# Mutating a nanobody against a SnoaL-like domain-containing protein

The target is a SnoaL-like domain-containing protein from Actinomycetota.

Target sequence: MAYDVEIVRRAFIAFEHRDAGALLEICSPHIVFEPVTARLAAGGEPYCGHAGMLRYLDDVARVWQELRPTPDRYRTGEGGLVVATGRVYAWGVGRVIDSPAGWLWRVEDGRITYGRVFGTAAGALEAAGMLTPDA

Starting nanobody, numbered sequentially along the chain: QVQLQESGGGLVQAGGSLRLSCVASGRIDDDYIMVWFRQAPGKERKFVAAIRGGRTYYAESVKGRFTISRDNAKNTVHLQMNSLKPEDTAVYYCHSEHINRPPAYWGKGTQVTVSS

The two are predicted to dock like this:
């Protein structure tokens, strides 16, 4: 629980700093990652494995002049499930994003095996089975 | 298809050095990431170092001690391991991924044992 959240925090730090070595260290070679950037740069295809995560960082550098995810709350579930919620600020040529966001992660044996970005906190929580009807 | 063969492992005293090699049977161009992983007994395989297109990446625990390099003429990737510690004892695996195409490939591993 706390350990899995720490792995996810390290991922956000690695993304912020575009630190490929740190990212590869905490990602499974079997990772599947589905960010919004995939629709913009990869035709909607997920980024898979360590090669995919390096390609993700390349695509981020090409698409965005700034990409700043700001997770501010974390929840954990069974089987290494971690949901982060917060905001994303990003801008590139012809495009600005400043919106709520959710991130769904799965951590297994101290490594991230799955990640997906949602355009809303509720979307990530619903996908994780954590959405309560009464807020 | 790519087949990977590791060599260069062995027994070494703490503080010593070893050089691992990974020879690929198919051509490895700049669209391949070449990665070293290691697996200690009872543990999961852990990332050690990677190289793609001349850029190198390292796990924090090996920075400054290990150097990954690529010999394109011999279709070979090396891991120079200096200042070895008992904690580096593991089976070292070569791993290859194409950036656009499955599958990934694994070698059979080479044992490195570092005695105190």
């Amino acid at each position: 629980m706390a350990y899995d959240v720490e792995i996810v925090r390290r991922a956000f730090i690695a993304f912020e700093h575009r630190d490929a070595g740190a990212l590869l260290e905490i990602c499974s070679p079997h990772i599947v990652f589905e960010p919004v950037t995939a629709r913009l740069a990869a035709g909607g295809e997920p980024y898979c494995g360590h090669a995919g995560m390096l390609r993700y960082l390349d695509d981020v550098a090409r698409v965005w002049q700034e990409l700043r995810p700001t997770p501010d709350r974390y929840r954990t579930g069974e089987g290494g499930l971690v949901v982060a919620t917060g905001r994303v600020y990003a801008w590139g040529v012809g495009r600005v994003i400043d919106s709520p966001a959710g991130w769904l992660w799965r951590v297994e044996d101290g490594r991230i095996t799955y990640g997906r970005v949602f355009g809303t906190a509720a979307g990530a929580l619903e996908a994780a089975g954590m959405l309560t009807p009464d807020a | 298809q790519v087949q990977l063969q590791e060599s260069g492992g062995g027994l070494v005293q703490a503080g010593g050095s070893l050089r691992l090699s990974c020879v690929a049977s198919g051509r490895i161009d700049d669209d391949y990431i070449m990665v070293w992983f290691r697996q200690a007994p009872g543990k999961e395989r852990k990332f050690v170092a990677a190289i793609r297109g001349g850029r190198t990446y390292y796990a924090e625990s090996v920075k400054g001690r290990f150097t990954i390099s690529r010999d394109n003429a011999k279709n070979t990737v090396h891991l120079q391991m200096n200042s070895l510690k008992p904690e580096d004892t593991a089976v070292y695996y070569c791993h290859s991924e194409h950036i656009n195409r499955p599958p990934a490939y694994w070698g059979k591993g080479t044992q490195v044992t570092v005695s105190s």

All structures and effects described here come from computation, not from experiment.

## p.Ala50Pro and p.Ile99Ser

In the binder, Ala50 of CDR2 only grazes target Leu24. Ile99 of CDR3 rests against target Ala51 and forms a backbone hydrogen bond with target Arg55.

The pair is predicted to be strongly affinity-reducing, and the starting design stays. The variant has no reliable modelled pose, so there are no new contacts to inspect. Proline may distort the strand, and serine offers little surface for packing, but their effects cannot be separated.

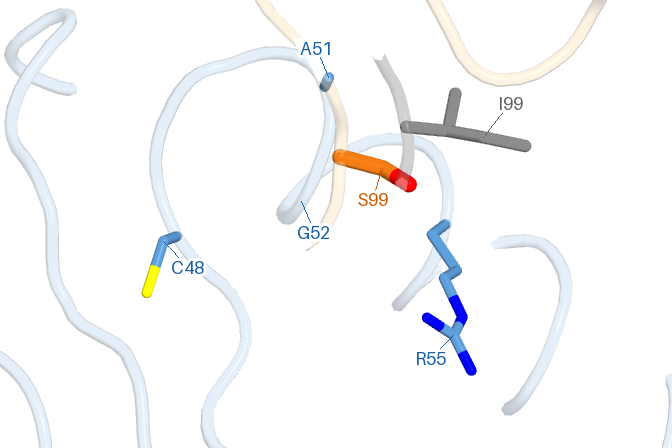
The p.Ile99Ser site with target Cys48, Ala51, Gly52 and Arg55, showing the old side chain in gray, the new one in orange and target residues in blue. Dashes in these pictures mark polar contacts in a single prediction; the discussion ignores those that don't recur across predictions.

## p.Arg52Tyr and p.Tyr57Thr

Both mutations are in CDR2. Binder Arg52 lies against target Leu54 and forms a salt bridge with Asp58, while binder Tyr57 covers target Ala20, Leu24 and Leu54.

The computed consequence for complex formation is a large loss, so neither is kept. Again the binder cannot be placed with confidence. Threonine is probably too short to cover the tyrosine's hydrophobic patch, although the salt-bridging arginine disappears at the same time.

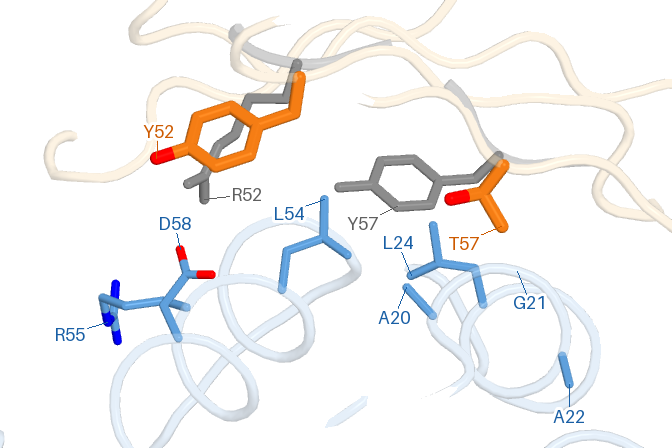
p.Arg52Tyr and p.Tyr57Thr laid onto the earlier pose, with target Ala20, Leu24, Leu54 and Asp58 among the residues drawn.

## p.Val35Leu and p.Ile99Tyr

Binder Val35, in CDR1, hardly reaches target His50. Ile99 has its contact with target Ala51 and its backbone bond to target Arg55.

This variant is predicted to bind more strongly than the starting design and becomes the best design so far. Leu35 now packs against target His50, which binder Ile33 stops touching. Tyr99 lies along target Arg55 and hydrogen-bonds to Asp58. Extra reach plausibly helps at both sites: leucine closes a gap, and tyrosine offers a flat ring to the arginine and a hydroxyl to the carboxylate. Neither mutation can take the credit alone.

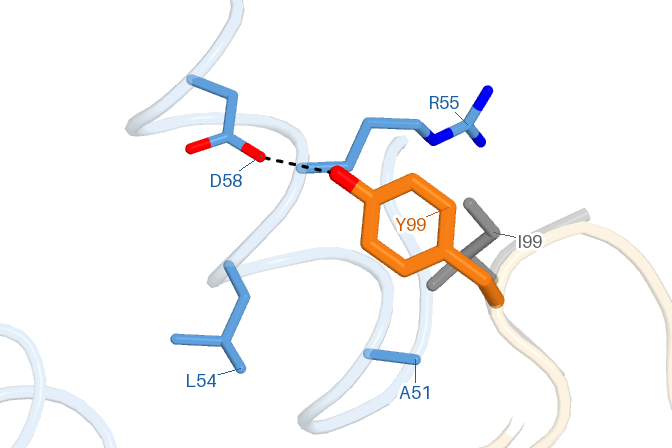
The p.Ile99Tyr site with target Ala51, Leu54, Arg55 and Asp58.

## p.Ala50Met and p.Tyr57Met

This variant puts methionines in place of binder Ala50, which brushes target Leu24, and Tyr57, which sits on target Ala20, Leu24 and Leu54.

The prediction marks the pair as sharply affinity-reducing, and it is dropped. No dependable pose emerges. Methionine is hydrophobic, but its flexible chain may be a poor substitute for a broad ring at 57, and it may be too large for position 50.

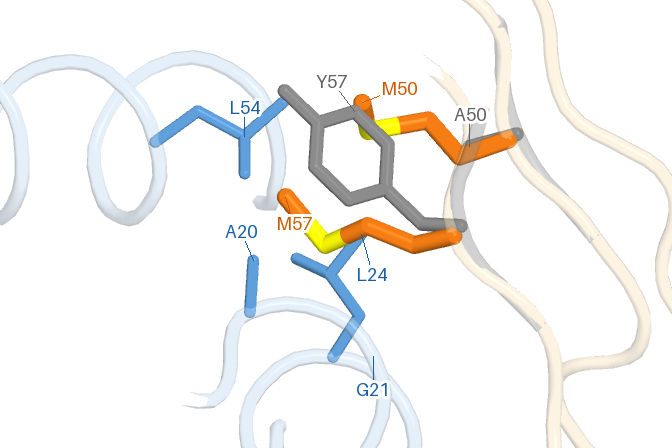
p.Ala50Met and p.Tyr57Met laid onto the earlier pose, with target Ala20, Gly21, Leu24 and Leu54.

## p.Ile33Val

In the best design so far, Ile33 of CDR1 contacts target Ala51 and Leu54. Valine is the same side chain less one carbon.

For complex formation, the expected result is a gain, and Val33 is carried forward. It keeps both contacts. Elsewhere, binder Tyr99 picks up target Leu54, while Tyr57 loses Leu24. The neighbouring side chains may settle more comfortably around valine, but this exchange of contacts does not clearly explain the gain.

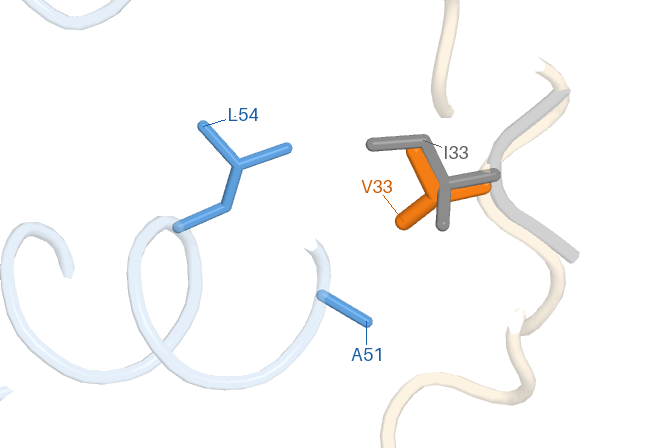
The p.Ile33Val site with target Ala51 and Leu54.

## p.Ala50Val and p.His95Met

Both binder residues are marginal contacts: Ala50 with target Leu24, and His95 of CDR3 with target Pro29.

The modelled association is far weaker than in the best design so far, which stays. Val50 does pack against Leu24, and Met95 remains at the fringe of Pro29. However, binder Glu97 loses its packing on target His50, and Tyr99 loses Leu54. Either mutation might nudge CDR3 out of position, so an added contact need not mean a better interface.

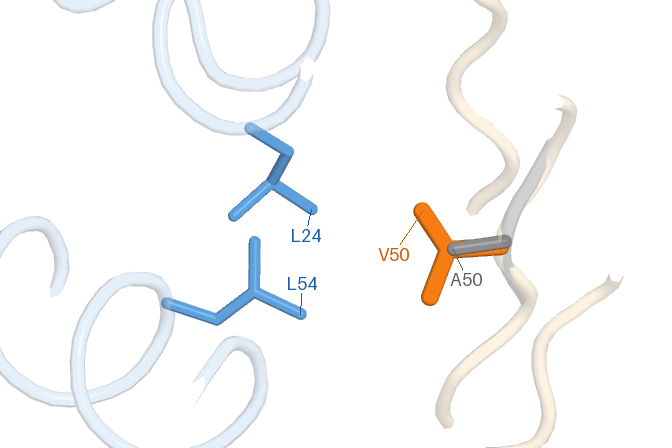
The p.Ala50Val site with target Leu24 and Leu54.

## p.Arg52Tyr and p.Pro103Glu

Binder Arg52 forms a salt bridge with target Asp58. Pro103, in CDR3, has no consistent contact with the target.

The pair is predicted to be affinity-enhancing, and both mutations join the best design so far. Tyr52 only skims target Leu54 and Asp58, Glu103 has no steady partner, and Tyr99 loses its packing on Leu54. These contacts do not account for the improvement. Still, Arg52 is evidently replaceable here, which points to p.Tyr57Thr as the likelier problem in the earlier variant containing Tyr52.

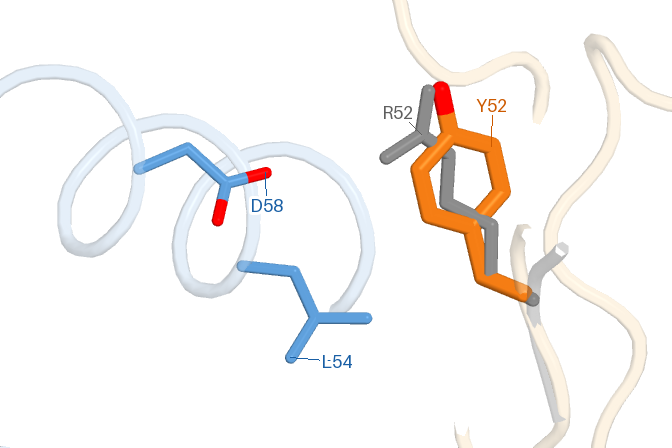
The p.Arg52Tyr site with target Leu54 and Asp58.

## p.Tyr52Leu and p.Glu97Asp

Binder Tyr52 lightly touches target Leu54 and Asp58. Glu97, in CDR3, lies against target Gly49, His50 and Ala51 and hydrogen-bonds to the backbone of the last two.

Complex formation suffers a large predicted loss, and the pair is discarded. Leu52 packs against Ala51 and Leu54, while Asp97 keeps the hydrogen bonds but no longer packs on Ala51. The whole binder shifts: its Val33 leaves target Leu54, its Phe37 trades Pro29 for Leu24, and its Glu44 pairs with target Arg10.

Target His50 and Ala51 begin a helix, where exposed backbone NH groups suit a carboxylate. The shorter aspartate may have to pull the binder over to reach them, though Leu52 could also drive the shift.

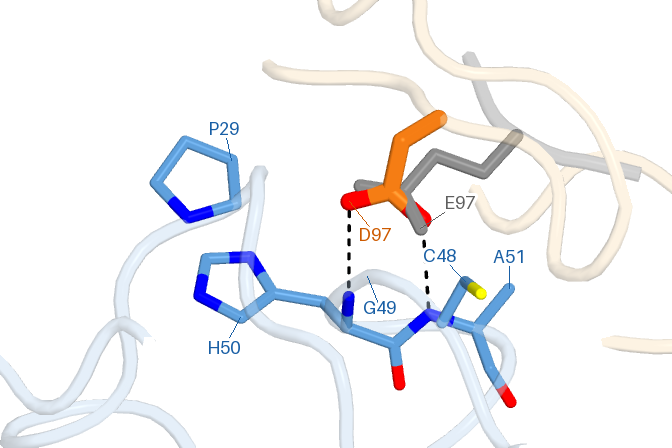
The p.Glu97Asp site with target Pro29, Cys48, Gly49, His50 and Ala51.

## p.Val33Phe and p.Ala59Arg

Binder Val33 contacts target Ala51 and Leu54, and Ala59 of CDR2 sits against target Glu25.

This variant is expected to bind much more weakly than the best design so far and is set aside. Phe33 retains both contacts, Arg59 forms a salt bridge with Glu25, and binder Glu44 forms another with target Arg111. Yet binder Leu35 comes off target His50, and Phe37 comes off Pro29. The added bulk probably disturbs central packing that the new charge pairs cannot replace.

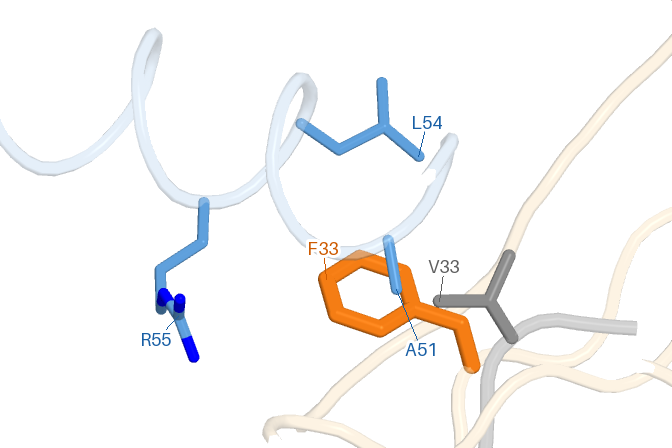
The p.Val33Phe site with target Ala51, Leu54 and Arg55.

## p.Ala59Gly

This mutation removes the methyl group with which binder Ala59 touches target Glu25.

It comes out as roughly affinity-neutral in the prediction, so alanine stays. Gly59 keeps only a faint contact with Glu25, suggesting that the methyl contributes little.

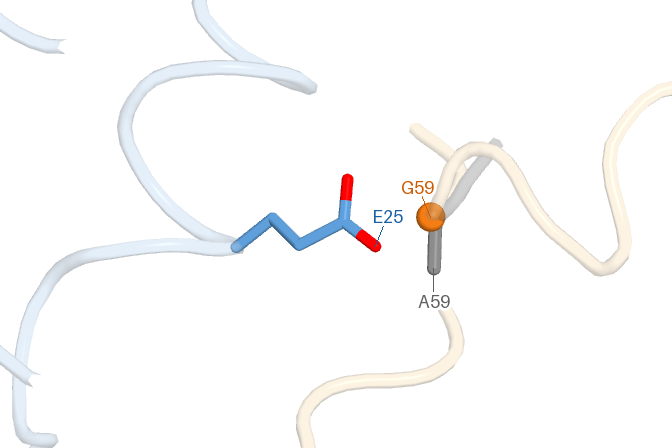
The p.Ala59Gly site with target Glu25.

## p.Tyr57Arg and p.Tyr99Asp

Binder Tyr57 covers target Ala20 and Leu54. Tyr99 packs along target Arg55, makes a backbone hydrogen bond with it, and also hydrogen-bonds to Asp58.

The computed effect on complex formation is a heavy loss, and both tyrosines stay. Each new charge finds a partner, Arg57 with target Asp58 and Asp99 with target Arg55. But the pose moves, and binder Val33, Leu35 and Phe37 lose their packing on target Leu54, His50 and Pro29, respectively. Salt bridges near the surface must compete with water and probably make poor compensation for two aromatic rings.

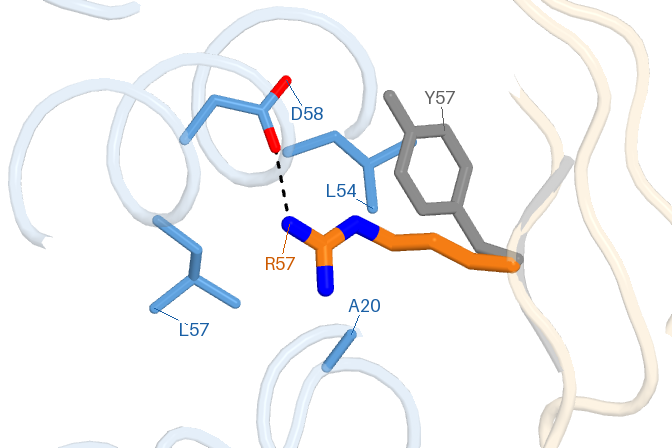
The p.Tyr57Arg site, with the old binder laid onto the new pose and target Ala20, Leu54, Leu57 and Asp58 drawn.

## p.Val33Leu

Binder Val33, which rests on target Ala51 and Leu54, gains a carbon and branches farther from the backbone.

The modelled binding is about as strong as in the best design so far, and valine is retained. Leu33 adds target His50 to its contacts, binder Tyr52 packs against Leu54, and Tyr57 gains Gly21 and Leu24. The extra contacts bring no clear benefit. Since leucine matches valine, the earlier gain over isoleucine may reflect shape more than size.

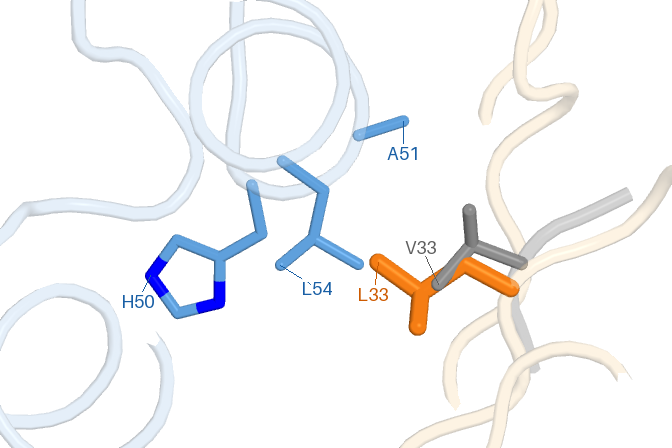
The p.Val33Leu site with target His50, Ala51 and Leu54.

## p.Val33Phe and p.Tyr57Asn

These binder residues share target Leu54, with Val33 also touching Ala51 and Tyr57 also touching Ala20.

Together the mutations are predicted to be severely affinity-reducing, and neither is adopted. The model finds no convincing pose. Phenylalanine may crowd one side of Leu54 while the small, polar asparagine leaves the other uncovered.

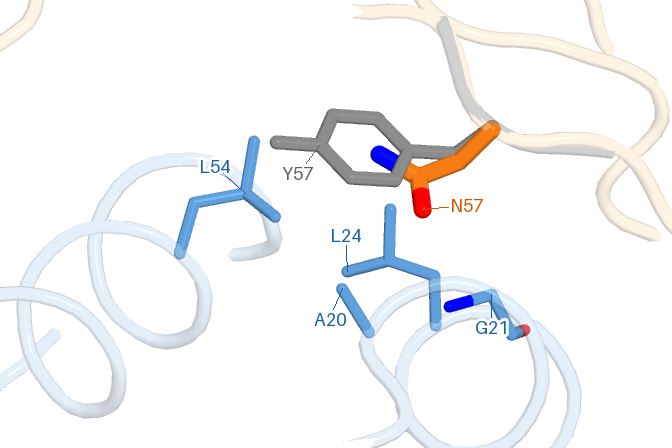
p.Tyr57Asn laid onto the earlier pose, with target Ala20, Gly21, Leu24 and Leu54.

## p.Val33Thr and p.Tyr52Phe

One mutation puts a hydroxyl on binder residue 33, where valine contacts target Ala51 and Leu54. The other takes the hydroxyl from Tyr52, at the edge of Leu54 and Asp58.

The predicted consequence for the complex is a large loss, leaving the best design so far unchanged. Thr33 keeps only Ala51, and Phe52 just grazes target Arg55. In the shifted pose, binder Tyr57 hydrogen-bonds to Asp58, but Leu35 and Phe37 lose target His50 and Pro29. A polar group may be unwelcome beside Leu54, though the missing tyrosine hydroxyl could matter too.

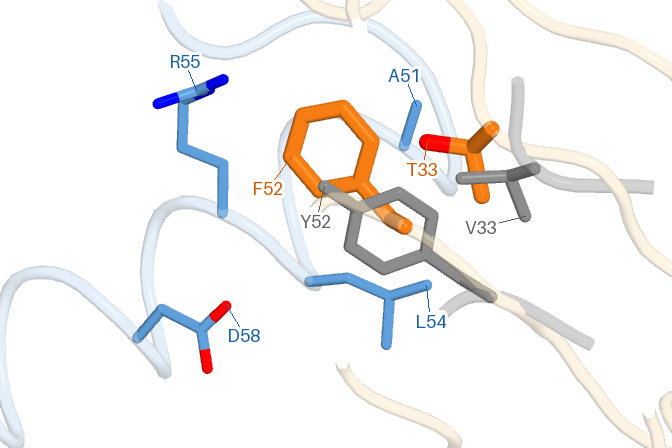
p.Val33Thr and p.Tyr52Phe with target Ala51, Leu54, Arg55 and Asp58.

## p.Tyr57Leu and p.Glu97Ile

Aliphatic side chains replace binder Tyr57, which lies on target Ala20 and Leu54, and Glu97, which packs on target Gly49, His50 and Ala51 and bonds to the backbone there.

In this variant, the computed association is far weaker than in the best design so far, and it is not kept. No trustworthy pose is obtained. Isoleucine's side chain cannot accept the backbone hydrogen bonds, and leucine covers less surface than tyrosine, so both may contribute.

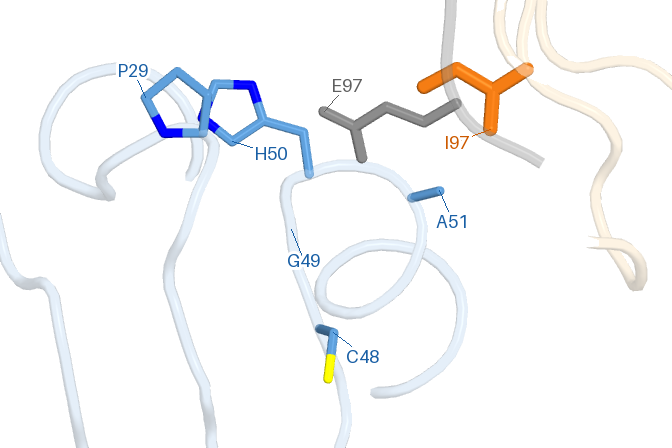
The p.Glu97Ile site with target Pro29, Cys48, Gly49, His50 and Ala51.

## What the predictions favor against this target

The best design overall carries p.Ile33Val, p.Val35Leu, p.Arg52Tyr, p.Ile99Tyr and p.Pro103Glu. It is predicted to bind far better than the start, with a confidently modelled interface.

Final sequence: QVQLQESGGGLVQAGGSLRLSCVASGRIDDDYVMLWFRQAPGKERKFVAAIYGGRTYYAESVKGRFTISRDNAKNTVHLQMNSLKPEDTAVYYCHSEHYNRPEAYWGKGTQVTVSS

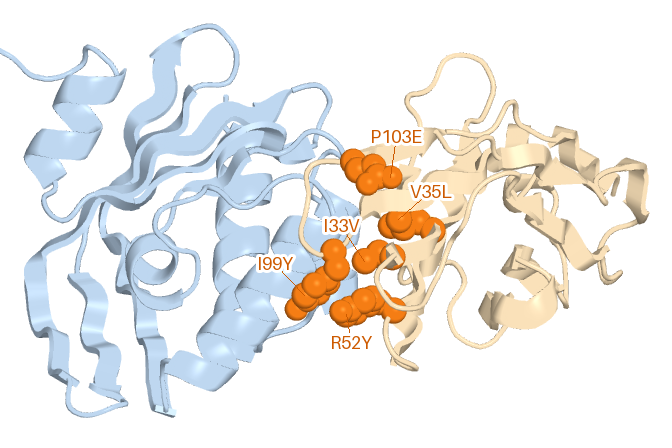
The final complex, with the target in pale blue, the binder in pale orange and side chains that differ from the start as orange spheres.

The predictions favor close packing around the target helix that runs through His50, Ala51 and Leu54. That means valine or leucine at binder position 33, leucine at 35, and Glu97 to meet the backbone at the helix start. Farther along, binder Tyr99 engages target Arg55 and Asp58, and the binder's own Arg55 supplies a salt bridge to Asp58. Tyr52 and Glu103 help as a pair, for unclear reasons.

Binder Tyr57 covers target Ala20 and Leu54, and the framework completes the interface: Phe37 and Trp106 on target Pro29, and Phe47 on Leu24, Glu25 and His50. Binder Glu60 adds a backbone hydrogen bond to Glu25, beside position 59, which accepts alanine or glycine.

The predictions argue against replacing binder Tyr57 or Glu97, enlarging Ala50, or putting phenylalanine or threonine at 33, although all of these were tested only alongside a second mutation. They also disfavor new salt bridges that come at the cost of packing on target His50, Leu54 and Pro29.